# Mutations in a minibinder against a DUF1858 domain-containing protein

The target was a DUF1858 domain-containing protein from Actinomycetes: MSADGPPWPPVRGSTTITELIRRHPDGSATRLLSAIGVGCVYCGGAPREPITLAARRHGRDPGAFLRVCQALDDGWPSDELIAAARAKKPKEG

The starting design was a minibinder of 67 residues: PGKLSKEKREKLKKRIKKILIEKLDIKEDADDVADWLIENELNGEEYEKMSDEEIEKVLKKLEKKYA

Co-folded model of the target and the binder:
């Protein structure tokens, strides 16, 4: 195993919930997931689901999930980004 | 590098990407998500032979797997 560890690539559509949590060991990813209304996403096991697919599963805009997760690398996301990720898309699934 | 397996992967990736955009409304980074799906969930040759409808059903079943 590497002594330095690899740098994290930018958050992408394929970034999984598990990877997002690992990127932020201070717990900020878990707090973000709670703030956007999906905090129970890991109940029963660690989700290996891409954040964009997770957004769709929760009736949300995948782009909004992507943007708010990307912003977390630079600090706590704006209220606008969080609100966009919380907003239900009019979608049945 | 293995051209044949890359060619088959690229064809399947384009089909999955189209389904993601058109049926699952995943427009942003759809290329990246399709690539991940081939590497992690749809990495058998049988998926190349499925219809687009069958692939869509598989992708929707994956949502239940993660739930």
């Amino acid at each position: 195993m590497s002594a330095d560890g690899p740098p994290w690539p930018p958050v992408r559509g394929s970034t999984t919930i598990t990877e997002l949590i690992r990127r932020h060991p201070d717990g900020s990813a878990t707090r973000l997931l709670s703030a956007i209304g999906v905090g129970c996403v890991y109940c029963g096991g660690a989700p290996r689901e891409p954040i964009t697919l997770a957004a769709r599963r929760h009736g949300r805009d995948p782009g909004a999930f992507l943007r708010v997760c990307q912003a977390l690398d630079d600090g706590w996301p704006s209220d606008e980004l969080i609100a966009a990720a919380r907003a239900k898309k009019p979608k049945e699934g | 590098p293995g051209k044949l397996s890359k060619e088959k992967r690229e064809k399947l990736k384009k089909r999955i990407k189209k389904i993601l955009i058109e049926k699952l409304d995943i427009k942003e980074d759809a290329d990246d998500v399709a690539d991940w799906l081939i590497e992690n969930e749809l990495n058998g040759e049988e998926y190349e032979k499925m219809s687009d409808e069958e692939i869509e059903k598989v992708l929707k079943k994956l949502e239940k797997k993660y739930a």

The site on the target comprised the helical residues T52, L53, R56, R57, P62 and L66 and the loop residues R12, G13, S14, T16, R48, E49, P50 and D61, a mixture of nonpolar and charged surfaces rich in arginine. All structures and outcomes described here were computed, and none was tested experimentally.

Each mutant was made from, and compared with, the best design so far, termed the incumbent. Mutated positions always refer to the binder.

## E to D at position 63

E63, in the binder's third helix, formed a salt bridge with target R56. Relative to the incumbent, changing it to D greatly lowered predicted affinity, and no reliable pose emerged. Aspartate keeps the charge but is one methylene shorter, so it may have lacked the reach.

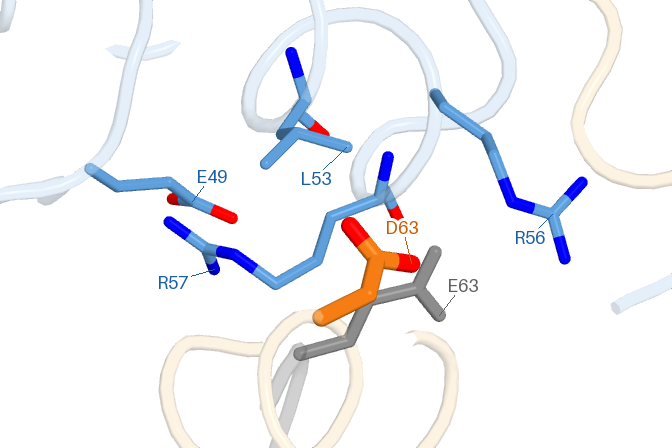
E to D at position 63, overlaid on the earlier pose, with the old side chain gray, the new one orange and target E49, L53, R56 and R57 blue. In every panel, a dashed line is a polar contact in that particular model; the description keeps to bonds found in a majority of the models.

## K to R at position 60

K60, in the same helix, lay near the like charge of target R56. After its mutation to R, predicted affinity was much lower, and the binding mode was uncertain. A bulkier cation may have aggravated the repulsion.

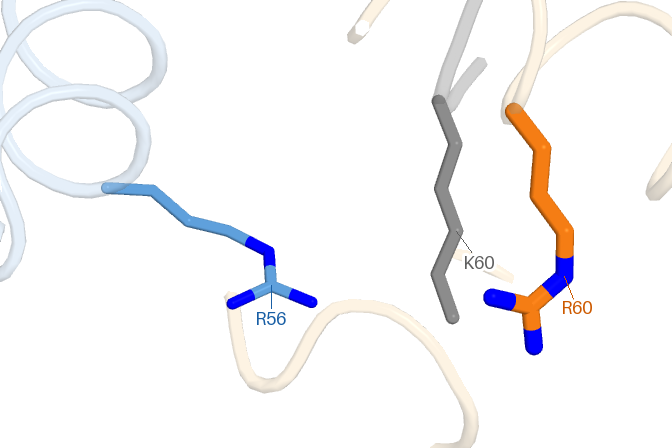
K to R at position 60, beside target R56.

## L to G at position 24 and Y to V at position 66

Binder L24, in the first helix, rested against target R56, and binder Y66, in the third, against R48 and E49. The two mutations were expected to make binding far weaker, and the complex could not be modelled with confidence. Both removed packing surface and introduced poorer helix formers, but their effects could not be separated.

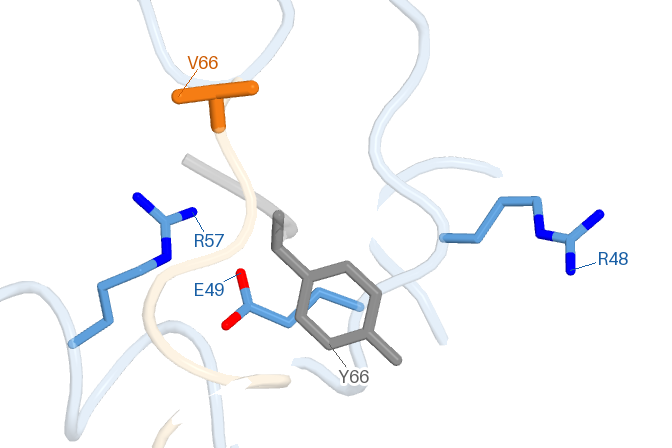
Y to V at position 66, overlaid on the earlier pose near target R48, E49 and R57.

## E to D at position 28 and Y to W at position 66

The binder's loop residue E28 touched target G63 and paired with R67, while Y66 met R48 and E49. Under these mutations, predicted binding was essentially unaffected, and the incumbent stayed. D28 kept both partners, and W66 lay against target E49, P50 and L53. Retaining an acid and an aromatic ring apparently sufficed.

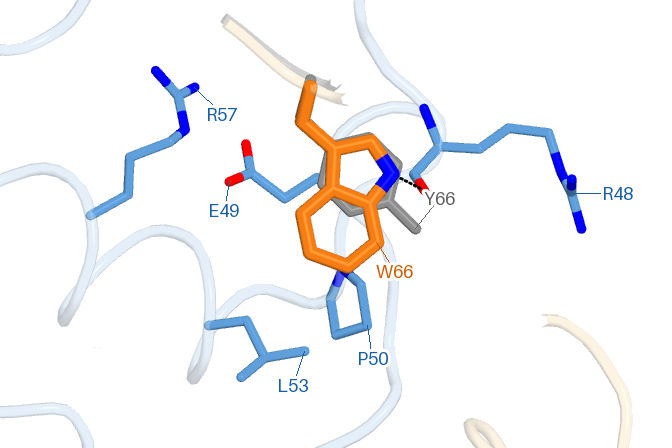
Y to W at position 66, with target R48, E49, P50, L53 and R57.

## I to R at position 26

I26, in the binder's loop, nestled against target T52, L53 and P62. With R installed, the mutant was predicted to be a far inferior binder and had no dependable pose. A long, charged side chain probably suited this largely nonpolar patch poorly, especially with target R56 nearby.

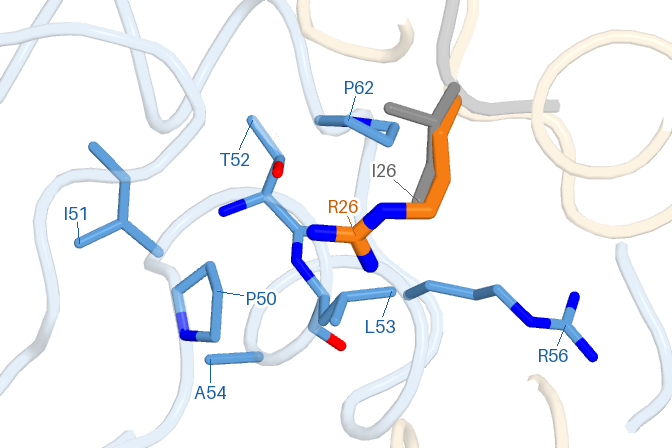
I to R at position 26, overlaid on the earlier pose near target T52, L53, R56 and P62.

## Y to I at position 66

Binder Y66, which contacted target R48 and E49, was next changed to I. This decreased predicted affinity. I66 reached only E49, and a new contact between binder A67 and target R57 did not compensate. A branched aliphatic group seemed a poor substitute for a broad ring.

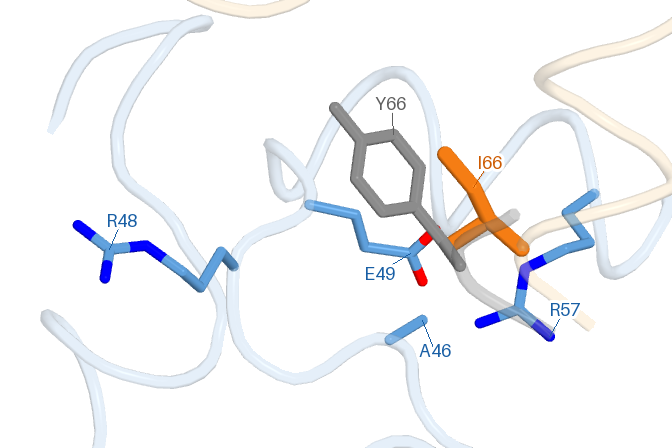
Y to I at position 66, with target A46, R48, E49 and R57.

## I to V at position 26 and E to F at position 63

Binder I26 covered target T52, L53 and P62, and binder E63 paired with R56. Against the incumbent, the double mutation sharply lowered predicted affinity, leaving no trustworthy pose. Phenylalanine cannot form the salt bridge and valine offers less surface, so either could have contributed.

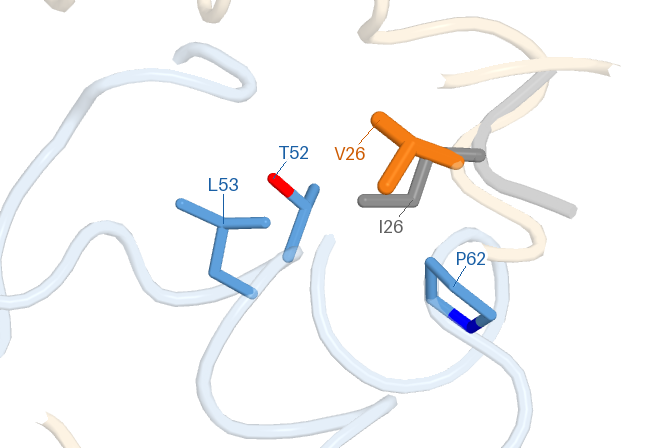
I to V at position 26, overlaid on the earlier pose near target T52, L53 and P62.

## E to A at positions 28 and 63

These binder glutamates formed salt bridges with target R67 and R56, respectively. After both became A, computed affinity was much lower, and the binder's placement was unresolved. Losing two charge pairs was a plausible cause, although neither loss was isolated.

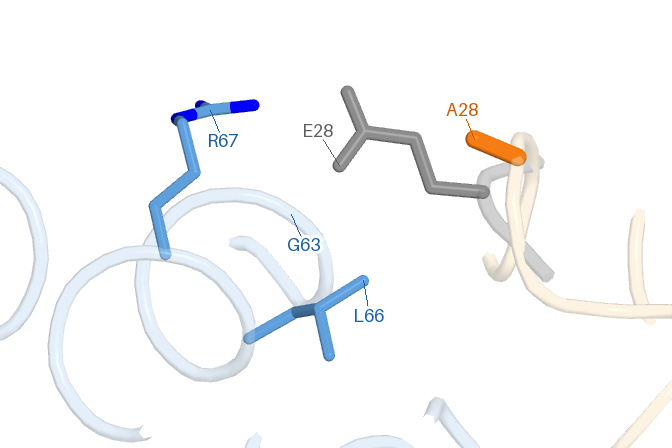
E to A at position 28, overlaid on the earlier pose near target G63, L66 and R67.

## I to S at position 26

Here S replaced the isoleucine that faced target T52, L53 and P62. The prediction was for far weaker binding, with no convincing pose. Since small serine and large arginine both fared badly, the position appeared to need nonpolar character.

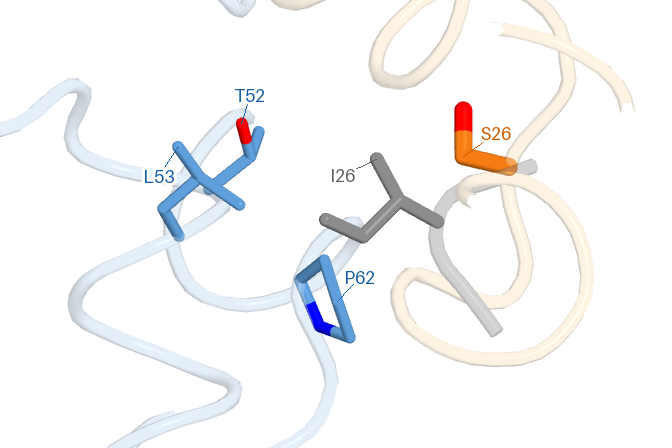
I to S at position 26, overlaid on the earlier pose near target T52, L53 and P62.

## D to G at position 32

D32, in the binder's second helix, packed and formed a salt bridge with target R12, and hydrogen-bonded to the backbone and side chain of S14. Under mutation to G, predicted binding was better, and this mutant became the incumbent. G32 only grazed S14, and binder D29 lost its packing against target G13. These losses did not explain the gain, though removing the side chain may have let the binder settle differently against the loop.

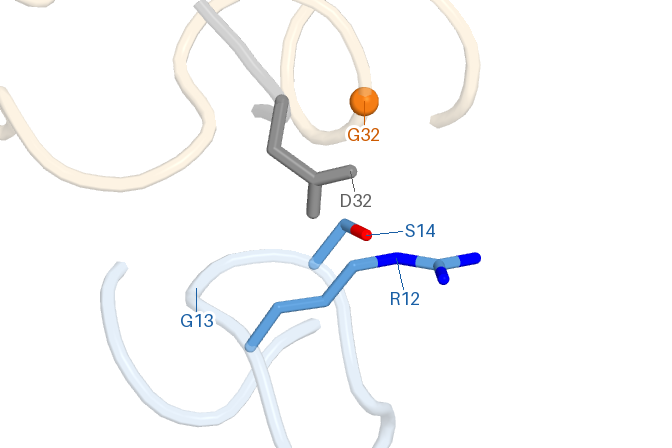
D to G at position 32, with target R12, G13 and S14.

## I to V at position 26

In the new incumbent, I26 touched target T52, L53, R56 and P62. With V installed, the mutant was modelled as a roughly equivalent binder and was not retained. V26 lost L53 but kept the other partners, suggesting that a smaller branched hydrophobe was adequate. This pointed to F63 as the liability in the earlier pairing, although the background had since changed.

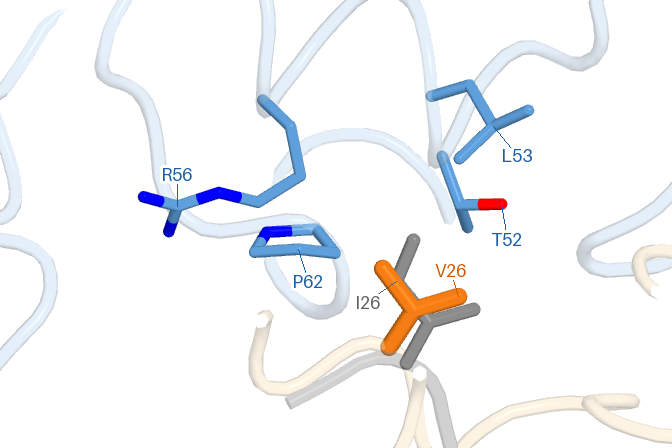
I to V at position 26, with target T52, L53, R56 and P62.

## L to N at position 20 and I to R at position 26

L20, in the binder's first helix, only brushed target L53, whereas I26 lay against T52, L53, R56 and P62. Together the mutations greatly decreased predicted affinity, and no pose was credible. R26 had already been damaging alone, so the effect of N20 remained unknown.

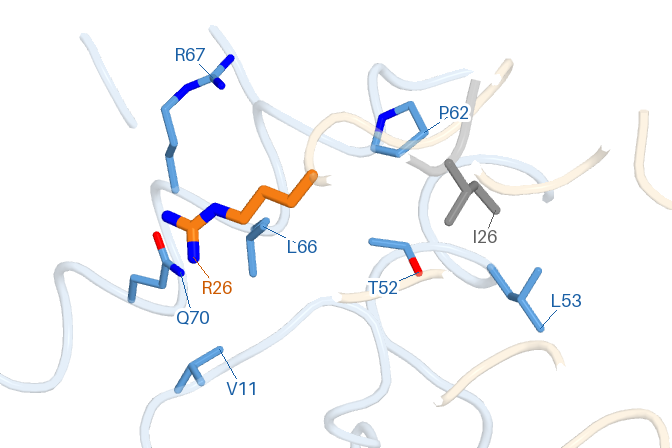
I to R at position 26, overlaid on the earlier pose near target T52, L53, P62 and L66.

## K to R at position 6 and E to D at position 28

K6, in the binder's first helix, had no stable target contact, and E28 now leaned on target L66. With the incumbent as baseline, the pair raised predicted affinity, and both were carried forward. R6 also lacked a stable contact, while D28 kept L66 and added a hydrogen bond to the backbone of target G13. That bond offered a plausible explanation, but D28 was never tried alone, and its earlier pairing with W66 had brought no gain.

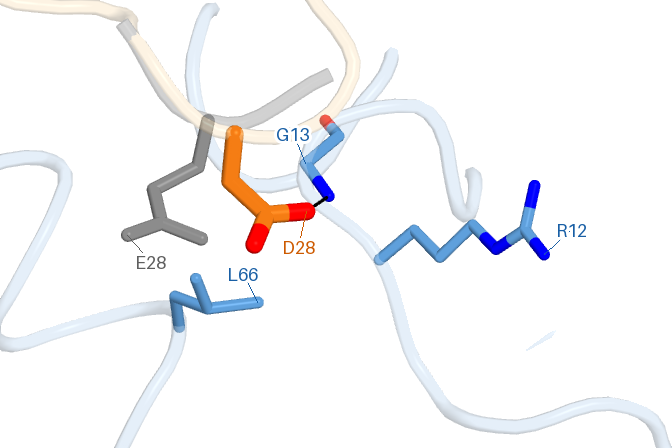
E to D at position 28, with target R12, G13 and L66.

## K to R at position 61

K61, in the binder's third helix, did not consistently touch the target. After mutation to R, predicted affinity was about the same, and the incumbent stood. R61 likewise found no partner, which may explain why this exchange was tolerated here but not at position 60, beside target R56.

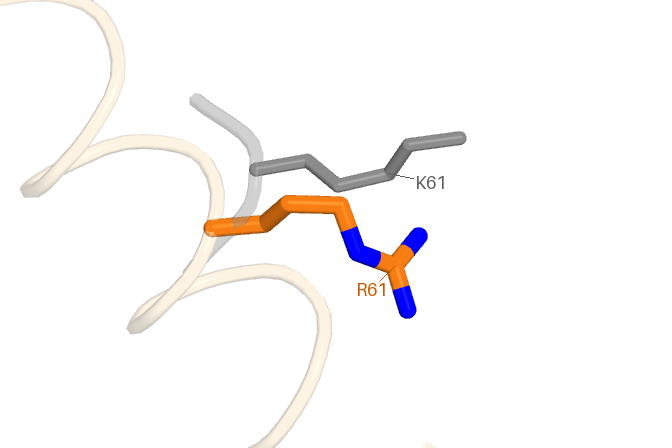
K to R at position 61, with no target residue close enough to draw.

## P to S at position 1

P1, at the binder's amino terminus, had no lasting contact with the target. Its replacement by S was expected to make binding stronger, and the mutant became the incumbent. S1 made no lasting contact either, so the interface offered no explanation.

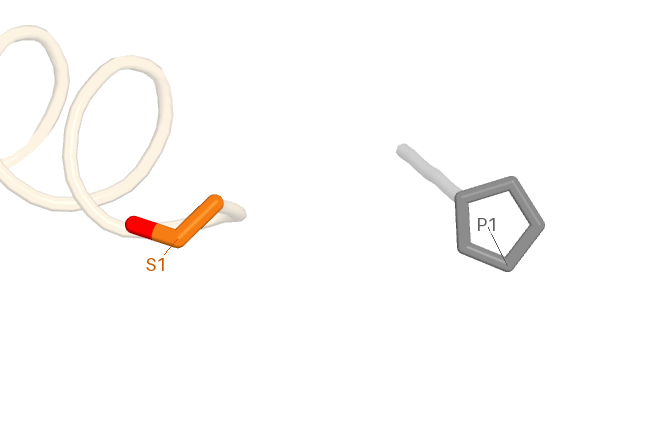
P to S at position 1, with the old binder overlaid on the new pose and no target residue nearby.

## R to L at position 15 and K to R at position 17

Neither of these first-helix residues engaged the target steadily. Under the two mutations, computed binding was largely unaffected, and neither was kept. L15 and R17 also stayed out of the interface, presumably making the lost charge unimportant.

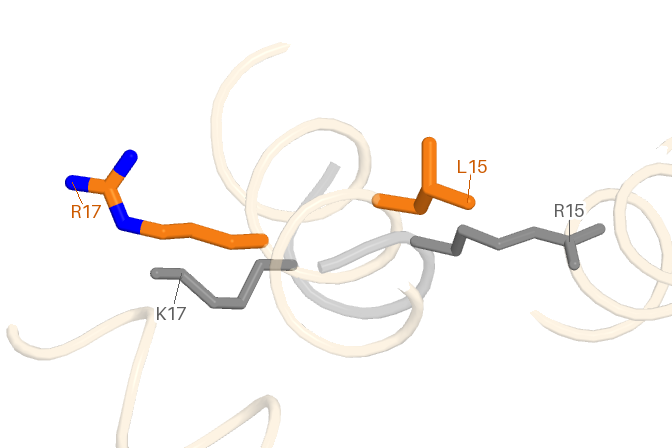
R to L at position 15 and K to R at position 17, with no target residue nearby.

## L to I at position 12

Binder L12, also in the first helix, had no regular target partner. With I installed, the mutant was predicted to be a comparable binder, and the incumbent remained. I12 gained no partner, and the similar hydrophobe probably left the fold undisturbed.

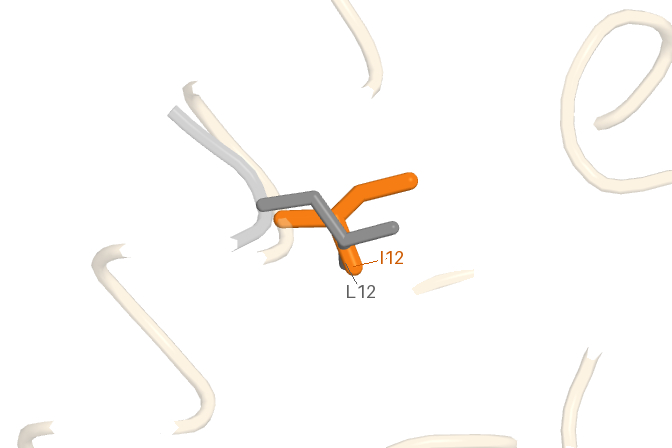
L to I at position 12, with no target residue nearby.

## G to D at position 32

Binder G32, which lightly touched target S14, was returned to the original D. The change decreased predicted affinity and was discarded. D32 only skimmed S14, recovering neither its salt bridge nor its hydrogen bonds. The carboxylate may have added bulk and a desolvation cost for little return, consistent with the earlier gain on removing it.

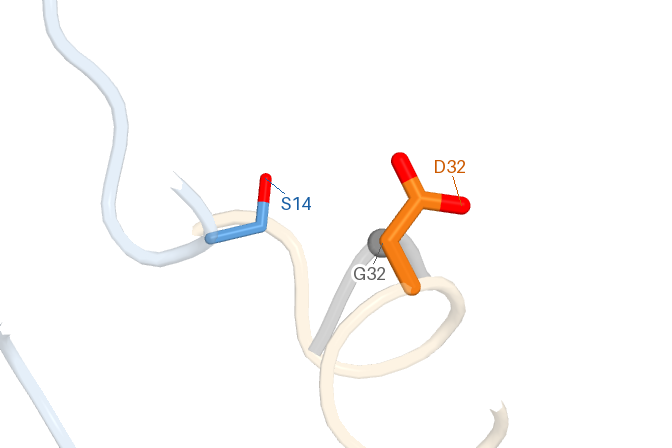
G to D at position 32, beside target S14.

## L to I at position 12 and E to K at position 53

Neither L12 nor the third-helix residue E53 of the binder made a persistent target contact. The mutations kept predicted affinity near the incumbent's baseline and were not adopted. Neither new residue engaged the target, which probably explained why even a charge reversal was tolerated.

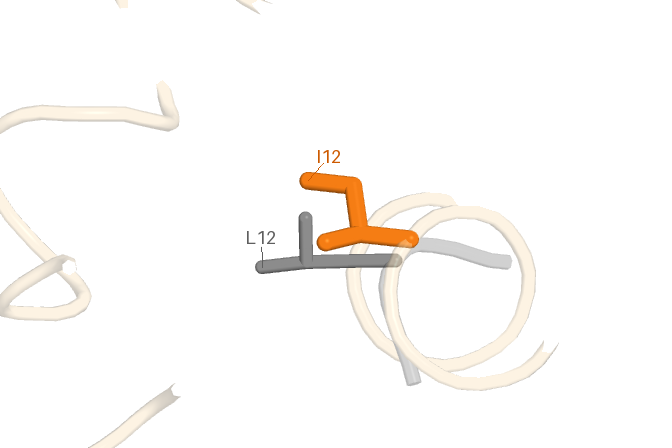
L to I at position 12, with no target residue close enough to draw.

## The final design

The best design overall had this sequence: SGKLSREKREKLKKRIKKILIEKLDIKDDADGVADWLIENELNGEEYEKMSDEEIEKVLKKLEKKYA

It carried P to S at position 1, K to R at position 6, E to D at position 28 and D to G at position 32. It was predicted to bind far better than the starting design, and its interface was modelled with confidence.

Several unmutated residues had changed partners. Binder D29 now made the salt bridge to target R12 and a hydrogen bond to S14, roles first held by D32. Binder Y66 lay against target L53, R56 and R57, while W36 covered R48, E49, P50 and L53.

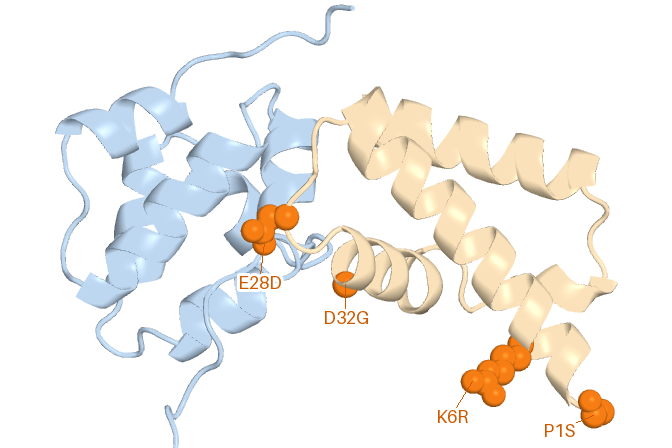
The final complex, with the target pale blue, the binder pale orange and side chains differing from the start as orange spheres.

## What this target wants from a binder

The predictions favored nonpolar coverage around target L53 and R56. Binder position 26 needed a branched hydrophobe, I or V, and position 66 did best with an aromatic ring, Y or W. Binder L24, V33, W36 and L37 completed this surface, although none was mutated alone. Against the target loop from R12 to S14, the favored arrangement had aspartates at binder positions 28 and 29 and glycine at 32.

The predictions argued against R or S at position 26, I at 66, D at 32 and R at 60. They also favored keeping E63, since every mutant that replaced it fared far worse, even though its salt bridge to target R56 was not among the final contacts.